Reading the interface of a YoeB minibinder, one mutation at a time

The target is the putative mRNA interferase YoeB from Pseudomonadota: MKTRFTKRGAADYQYWQGSNAKIFERIRILIHAIHADPLGGIGKPERLRHYKNPALYSRRIDREHRLVYSMVNDELTIIACRYHYDDV

The starting design is a 70-residue minibinder: QPKLDANGELTHEERVDDLGDAILEKMSERMEEIAAKQGDSPEGIQAMDAVFAVVVPKLQKALKELKKLQ

Modelled complex:
């Protein structure tokens, strides 16, 4: 399974890589967890119901931050990993 | 926002999710220690990849099974 990042996803990821090793490692663990089971497991996975093409999911990094992703044709796309995803 | 049952207590699902969060915290501390001691060396990368290949899948499976039990 391939992993790719959107422009925002990559920017957020690089931000954490340069600023907070603990949060960066949490994100790495969560990405591997998604590879192992995209819909269940660590990080309180949730479906973001306002998105349908593609379906979007989140996992909790900490109180303030969420990892937002999609899975299409065995490709994991990291959309964001900083701040709450405000999709209302 | 934690999910509560009819008695105002955490649901089983929420308790298992909280356990997952606690384990994530401890795993991230362990990964930080590996990075601090070995950095981006091939040995450090291999150690972290081995943890990811074994520990993360087993943990997710165990948490998923725990949610089903109660």
């Amino acid at each position: 399974m391939k992993t790719r990042f959107t422009k925002r996803g990559a920017a957020d990821y690089q931000y954490w890589q340069g600023s907070n090793a603990k949060i960066f490692e949490r994100i790495r663990i969560l990405i591997h967890a998604i590879h192992a089971d995209p819909l269940g497991g660590i990080g309180k996975p949730e479906r973001l119901r306002h998105y349908k093409n593609p379906a979007l999911y989140s996992r909790r990094i900490d109180r303030e931050h969420r990892l937002v992703y999609s899975m299409v044709n065995d490709e994991l796309t990291i959309i964001a990993c900083r701040y709450h995803y405000d999709d209302v | 926002q934690p999910k509560l049952d009819a008695n105002g207590e955490l649901t089983h699902e929420e308790r298992v999710d909280d356990l997952g969060d606690a384990i994530l915290e401890k795993m991230s501390e362990r990964m930080e220690e590996i990075a601090a001691k070995q950095g981006d060396s091939p040995e450090g990368i291999q150690a972290m990849d081995a943890v990811f290949a074994v520990v993360v899948p087993k943990l997710q499976k165990a948490l998923k099974e725990l949610k089903k039990l109660q």

The site centers on a target helix running from about A21 to A36, where hydrophobic I29, L30 and A33 sit among charged side chains such as K22, E25, R26 and R28. The following loop, from D37 to K44, and the strand residues R59 and R60 complete it. The binder lays two helices across this surface.

Every structure and binding outcome here is a prediction, with no experimental measurement behind it. Each mutant is compared with its parent, the best design up to that point.

Problem: Binder Q60, on helix 2, hydrogen-bonds to target R59 and the backbone of A33 and I42, and rests against A33, G41 and I42. How would Q60H change the interaction with the target?

Solution: It likely wouldn't change the predicted binding, and the parent stays. Histidine gives up those contacts to lean on and hydrogen-bond with target D37, while binder P57 leaves target A36. The new partner may make up for the old ones.

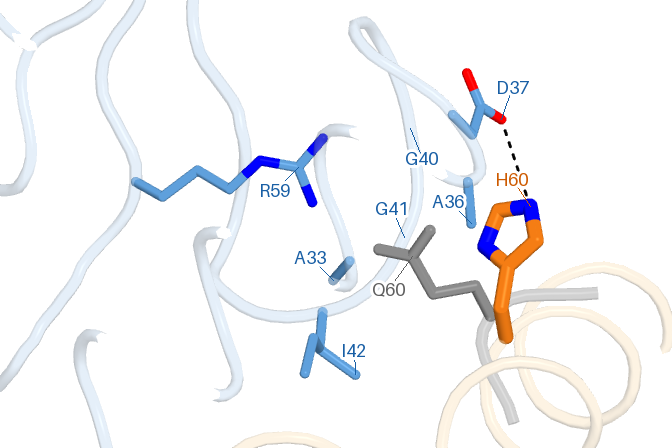
Q60H near target A33, D37, I42 and R59, with the old side chain gray, the new one orange and target residues blue. The close-ups each come from a single predicted structure, whose polar contacts are dashed; the discussion ignores those that don't recur across predictions.

Problem: Binder M48, on helix 2, only grazes target R28. After M48R, does the binder hold the target more or less tightly?

Solution: Far more tightly, the prediction says, and this mutant becomes the parent. The arginine lies against target E25 and forms a salt bridge with it, despite the like charge of target R28 nearby. Binder D49 now pairs with target R28 and hydrogen-bonds to H32, and the backbone of binder I45 also bonds to R28. Binder E29 loses its bridge to target K22, but the new polar network probably more than repays that.

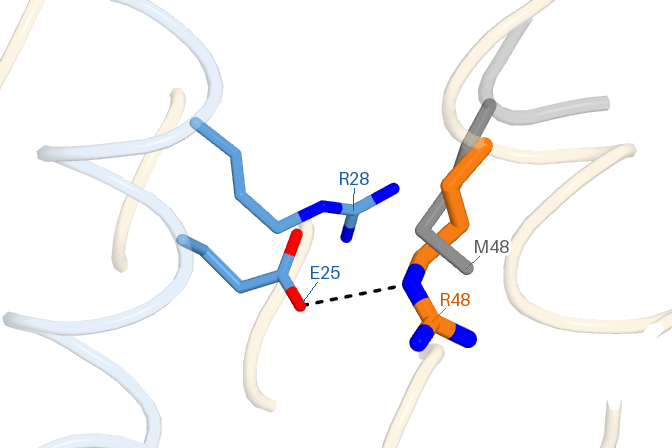
M48R beside target E25 and R28.

Problem: The binder's own E25, on helix 1, touches target K22 and forms salt bridges with K22 and R26. Should E25Q be considered a gain-of-binding mutation?

Solution: No, it is predicted to be neutral and is not kept. Glutamine loses the salt bridges but hydrogen-bonds to target R26, which may be enough here.

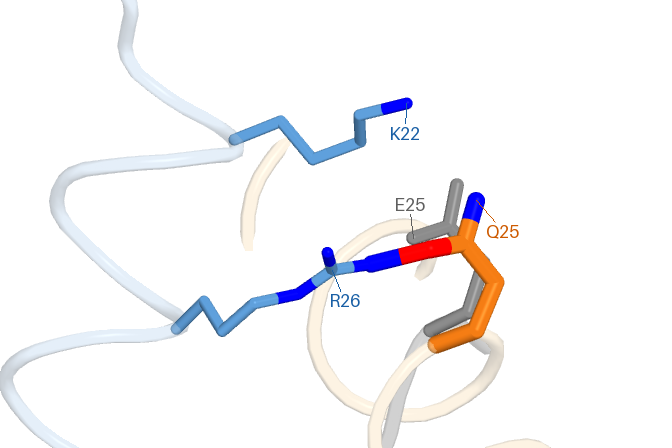
Binder E25Q beside target K22 and R26.

Problem: Binder R48 pairs with target E25 and sits close to R28. Does R48H leave binding intact?

Solution: No, it impairs predicted binding, so arginine stays. Histidine hardly reaches target E25 or R28. The bonds from binder I45 and D49 to target R28 and H32 disappear, although binder E29 regains its bridge to target K22. Like methionine, histidine seems to lack the reach and dependable positive charge needed to engage target E25.

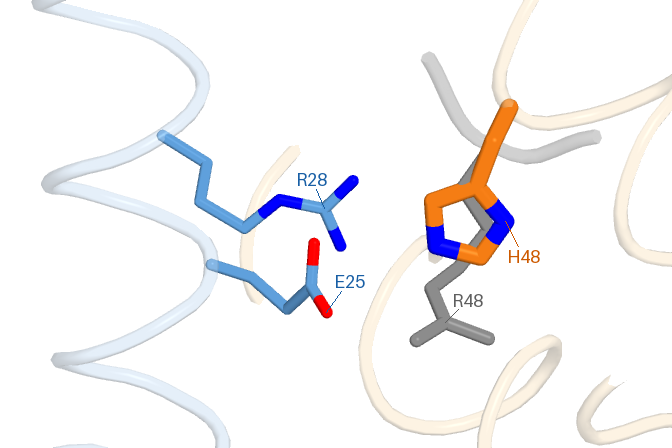
R48H beside target E25 and R28.

Problem: Binder A53, on helix 2, just brushes target H32. Which better describes the A53S mutant: a stronger binder than the parent, or a weaker one?

Solution: A weaker one, as modelled, and it is dropped. Serine makes no lasting target contact. Binder I45, R48 and D49 lose their bonds to target R28 and E25, while binder D21 and E29 gain contacts with target K44 and K22. Serine's poorer helix-forming tendency may be the cost, though the contacts alone don't establish a cause.

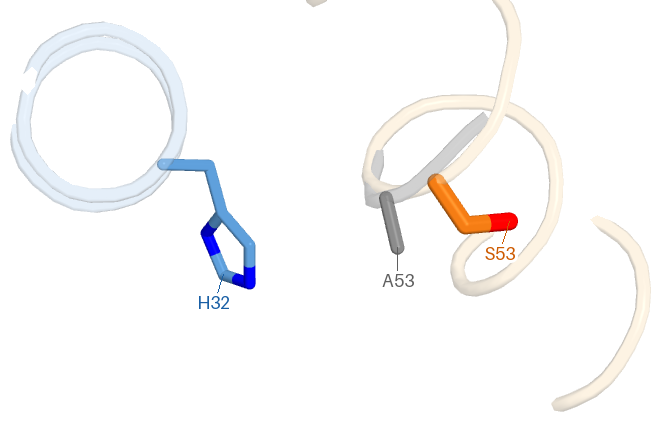
A53S beside target H32.

Problem: Binder D49, on helix 2, forms a salt bridge with target R28 and a hydrogen bond with H32. How would D49W change the interaction?

Solution: It is predicted to weaken it greatly, so aspartate stays. Tryptophan finds no stable partner. The bonds from binder I45 to target R28 and from binder R48 to target E25 also go, while binder E29 again bridges to target K22. The aspartate's negative charge plausibly helps the two arginines, one from each protein, tolerate being so close.

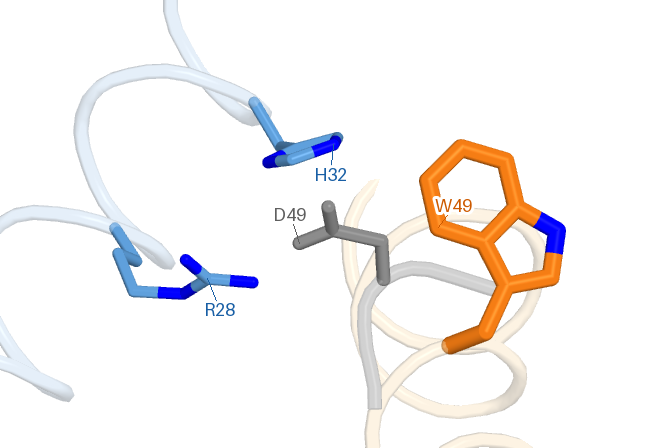
D49W beside target R28 and H32.

Problem: Binder I45, on helix 2, hydrogen-bonds to target R28 through its backbone. After I45T, is the target bound more or less tightly?

Solution: Apparently neither; predicted binding is about the same, and the parent stands. Threonine keeps the backbone bond, and binder E25 settles against target R26. A main-chain contact presumably asks little of the side chain.

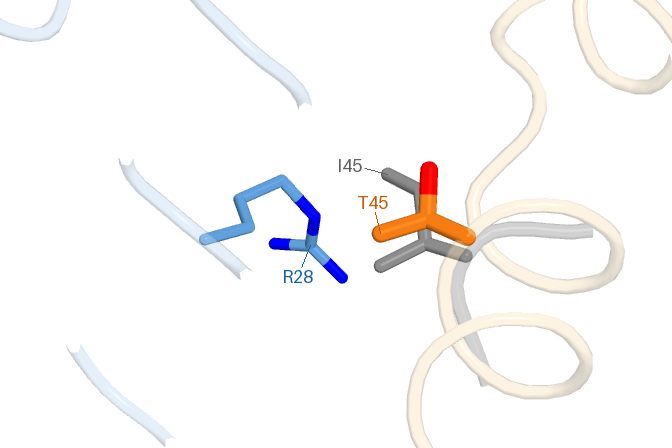
I45T beside target R28.

Problem: Binder V56, on helix 2, nestles against target I29, H32 and A33. Does V56L count as a gain-of-binding mutation?

Solution: No, it loses predicted binding, and valine stays. Leucine touches the same residues, but binder I45, R48 and D49 lose their bonds to target R28 and E25. Binder S28 and E29 pick up contacts with target E25 and K22. One reading is that the larger side chain crowds a filled space and nudges helix 2.

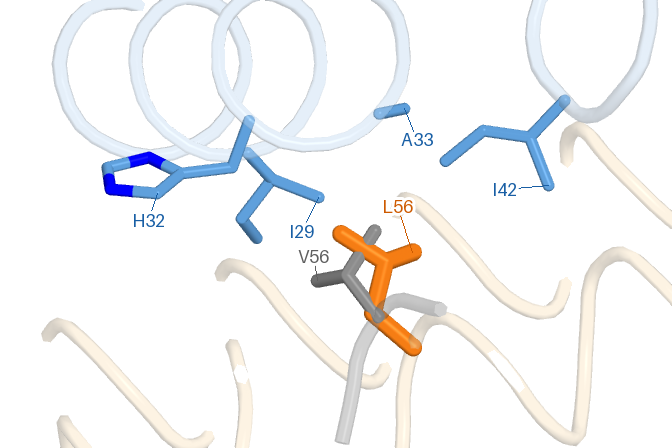
V56L among target I29, H32, A33 and I42.

Problem: Binder E29, on helix 1, rests against target K22. Does E29D leave binding intact?

Solution: Yes, computed binding is essentially untouched, and the parent is retained. The shorter acid forms a salt bridge with target K22, but such a pair may add little when it competes with water.

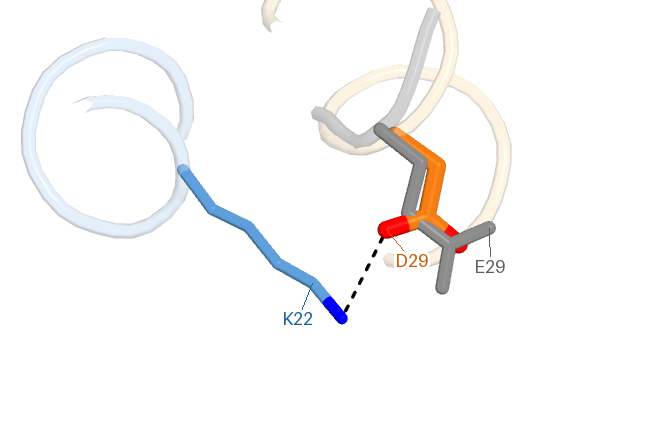
E29D beside target K22.

Problem: Binder A35, on helix 1, makes only glancing contact with target E25. Is the A35K mutant a stronger binder than the parent, or a weaker one?

Solution: A weaker one, by prediction, so it is set aside. Lysine lies against target A21 without pairing with target E25, and binder E29 gains a bridge to target K22. These contacts don't explain the loss, though a long, positive side chain may be unwelcome near target K22.

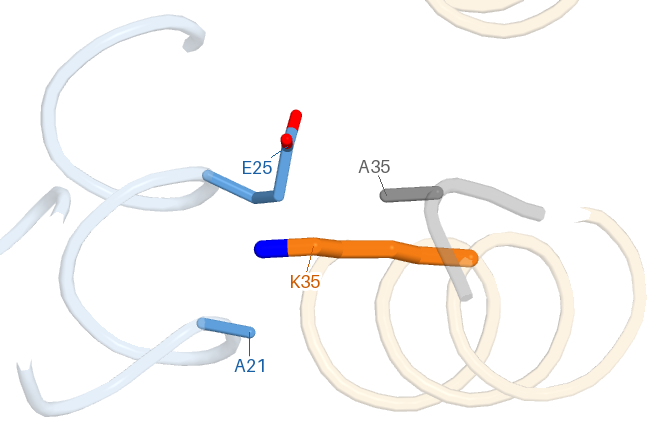
A35K beside target A21 and E25.

Problem: Binder A53 sits at the fringe of target H32. How would A53L change the interaction?

Solution: It is expected to make little difference, and alanine stays. Leucine also just skims target H32, while binder E29 and K64 gain contacts with target K22 and D37. The same bonds to target R28 and E25 vanish as with A53S, so losing them need not weaken a design. Leucine and alanine are both nonpolar and favor helices, which may be what separates them from serine.

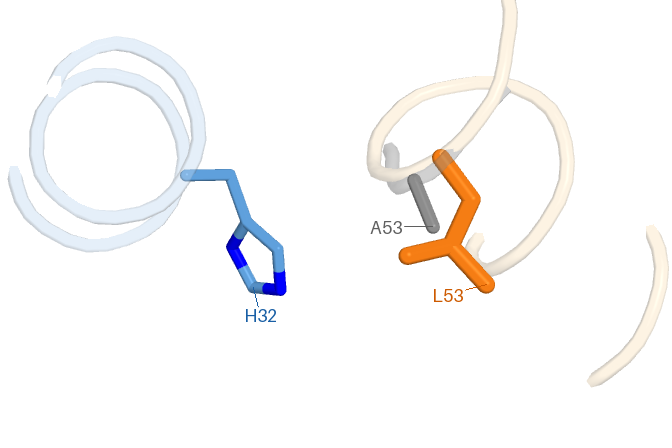
A53L beside target H32.

Problem: Binder D21, on helix 1, forms salt bridges with target K44 and R60. After D21N, does the binder hold on more or less tightly?

Solution: Less tightly, the model suggests, so aspartate stays. Asparagine has only faint contact with target R26, G43, K44 and R60. Since the two side chains are nearly the same size, the negative charge is probably what this basic patch needs.

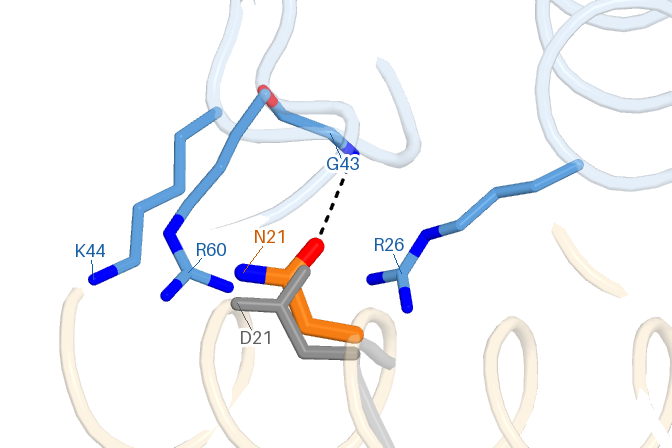
D21N among target R26, G43, K44 and R60.

Problem: Binder E32, on helix 1, lies against target A21 and K22. Should E32A be considered a gain-of-binding mutation?

Solution: Yes, it gains predicted binding and joins M48R in the parent. Alanine touches the same target residues, so no new contact accounts for the gain. A small, helix-friendly side chain may fit here without the cost of pulling a charged group away from water.

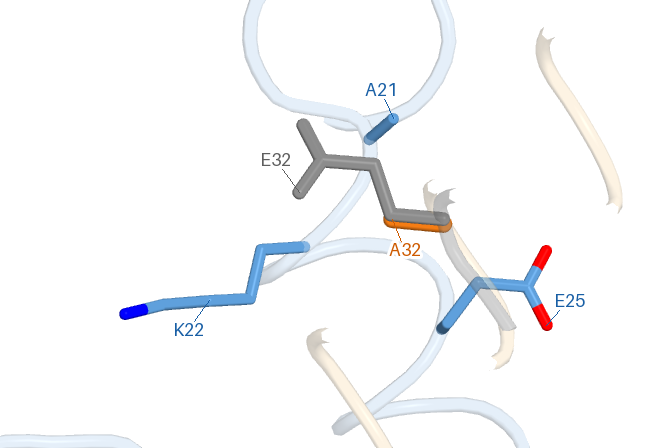
E32A beside target A21, K22 and E25.

Problem: Binder Q38, late in helix 1, has no consistent contact with the target. Does Q38I leave binding intact?

Solution: Yes, and it is predicted to improve it, so Q38I is carried forward. Isoleucine makes no lasting target contact either, leaving the gain unexplained by the interface. Better packing within the binder is one possibility.

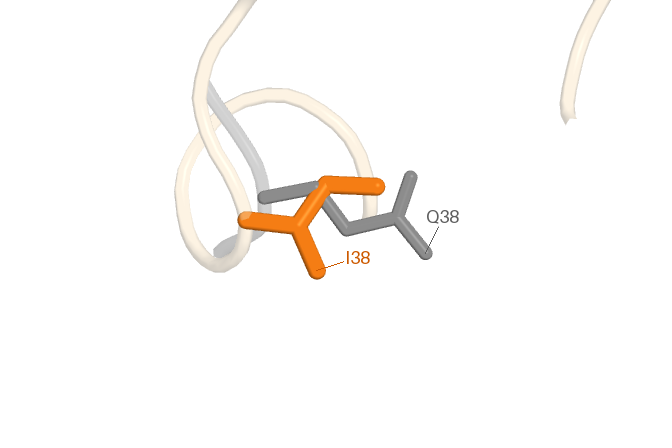
Q38I, with no target residue close enough to be drawn.

Problem: Binder P2 lies in the N-terminal loop and does not engage the target. Which better describes P2S: stronger than the parent, or weaker?

Solution: Neither; it is modelled to bind equivalently and is not kept. Serine stays off the target too, which probably explains the indifference.

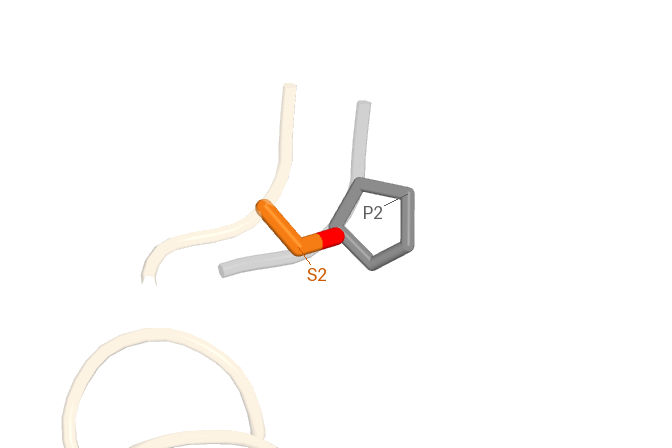
P2S, with no target residue near enough to show.

Problem: Binder K64, on helix 2, forms a salt bridge with target D37. How would K64V change the interaction?

Solution: The prediction shows no real change, and lysine stays. Valine loses the bridge and only grazes target G41, suggesting that this pair at the edge of the site contributes little.

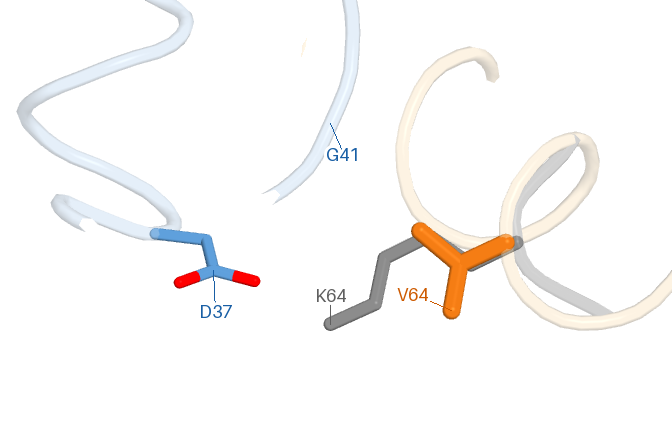
K64V beside target D37 and G41.

Problem: In the current parent, binder I45 makes only slight contact with target R28. After I45E, is the target bound more or less tightly?

Solution: Apparently neither; computed binding looks unchanged, and the parent stands. Glutamate makes both a salt bridge and a backbone hydrogen bond with target R28. Binder D49 gains a hydrogen bond to target H32, but binder F52 loses its packing against R28, so the changes may cancel.

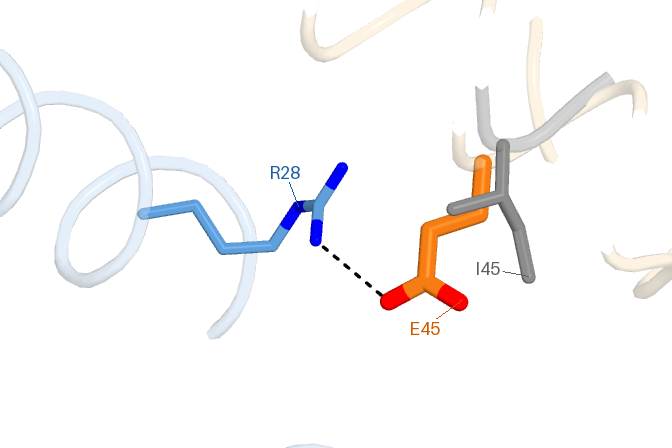
I45E beside target R28.

Problem: Valine would shorten binder I45, which scarcely meets target R28, by one carbon. Is I45V a gain-of-binding mutation?

Solution: No, its predicted effect is neutral, and isoleucine stays. Valine has no persistent target contact. Elsewhere, binder L24 and Q60 meet target I42, and binder S28 hydrogen-bonds to the backbone of target R26. Together with threonine and glutamate, this suggests a tolerant position.

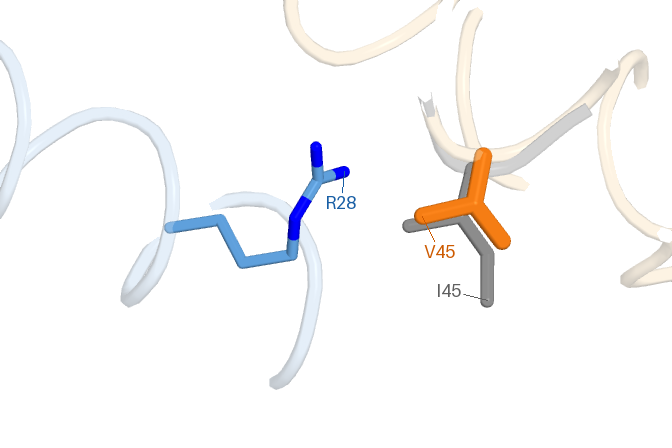
I45V beside target R28.

The best design overall carries M48R, E32A and Q38I. It is predicted to bind far better than the start, and its interface is modelled with confidence. Its sequence is: QPKLDANGELTHEERVDDLGDAILEKMSERMAEIAAKIGDSPEGIQARDAVFAVVVPKLQKALKELKKLQ

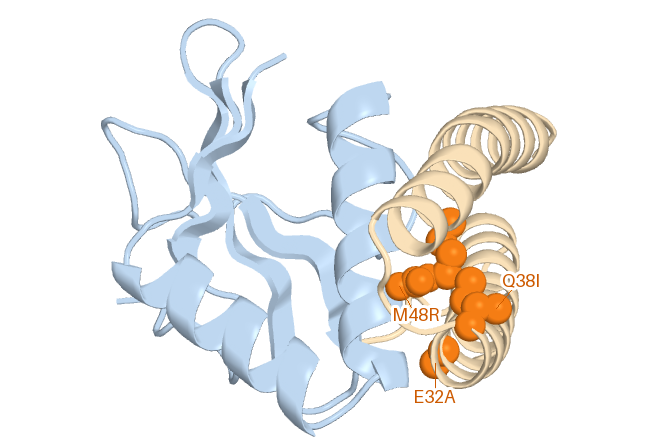
The final complex, with the target pale blue, the binder pale orange and the side chains that differ from the start as orange spheres.

The predictions favor a binder that covers a small hydrophobic center on YoeB and matches the charges around it. Binder L24, M27, F52 and V56 surround target I29. Of these, only position 56 is varied, and there valine does better than the larger leucine. The charges that matter most appear to be binder R48 facing target E25, binder D49 facing target R28, and binder D21 facing the basic patch around target R60. Alanine is favored over glutamate at binder position 32, and isoleucine over glutamine at 38, away from the interface.

The same predictions argue against removing the charge at binder positions 21, 48 or 49, and against lysine at 35 or serine at 53. Binder positions 2, 25, 29, 45, 60 and 64 tolerate the substitutions tried, even when a salt bridge comes or goes. On this target, where a charge pair sits seems to matter more to predicted binding than how many pairs there are.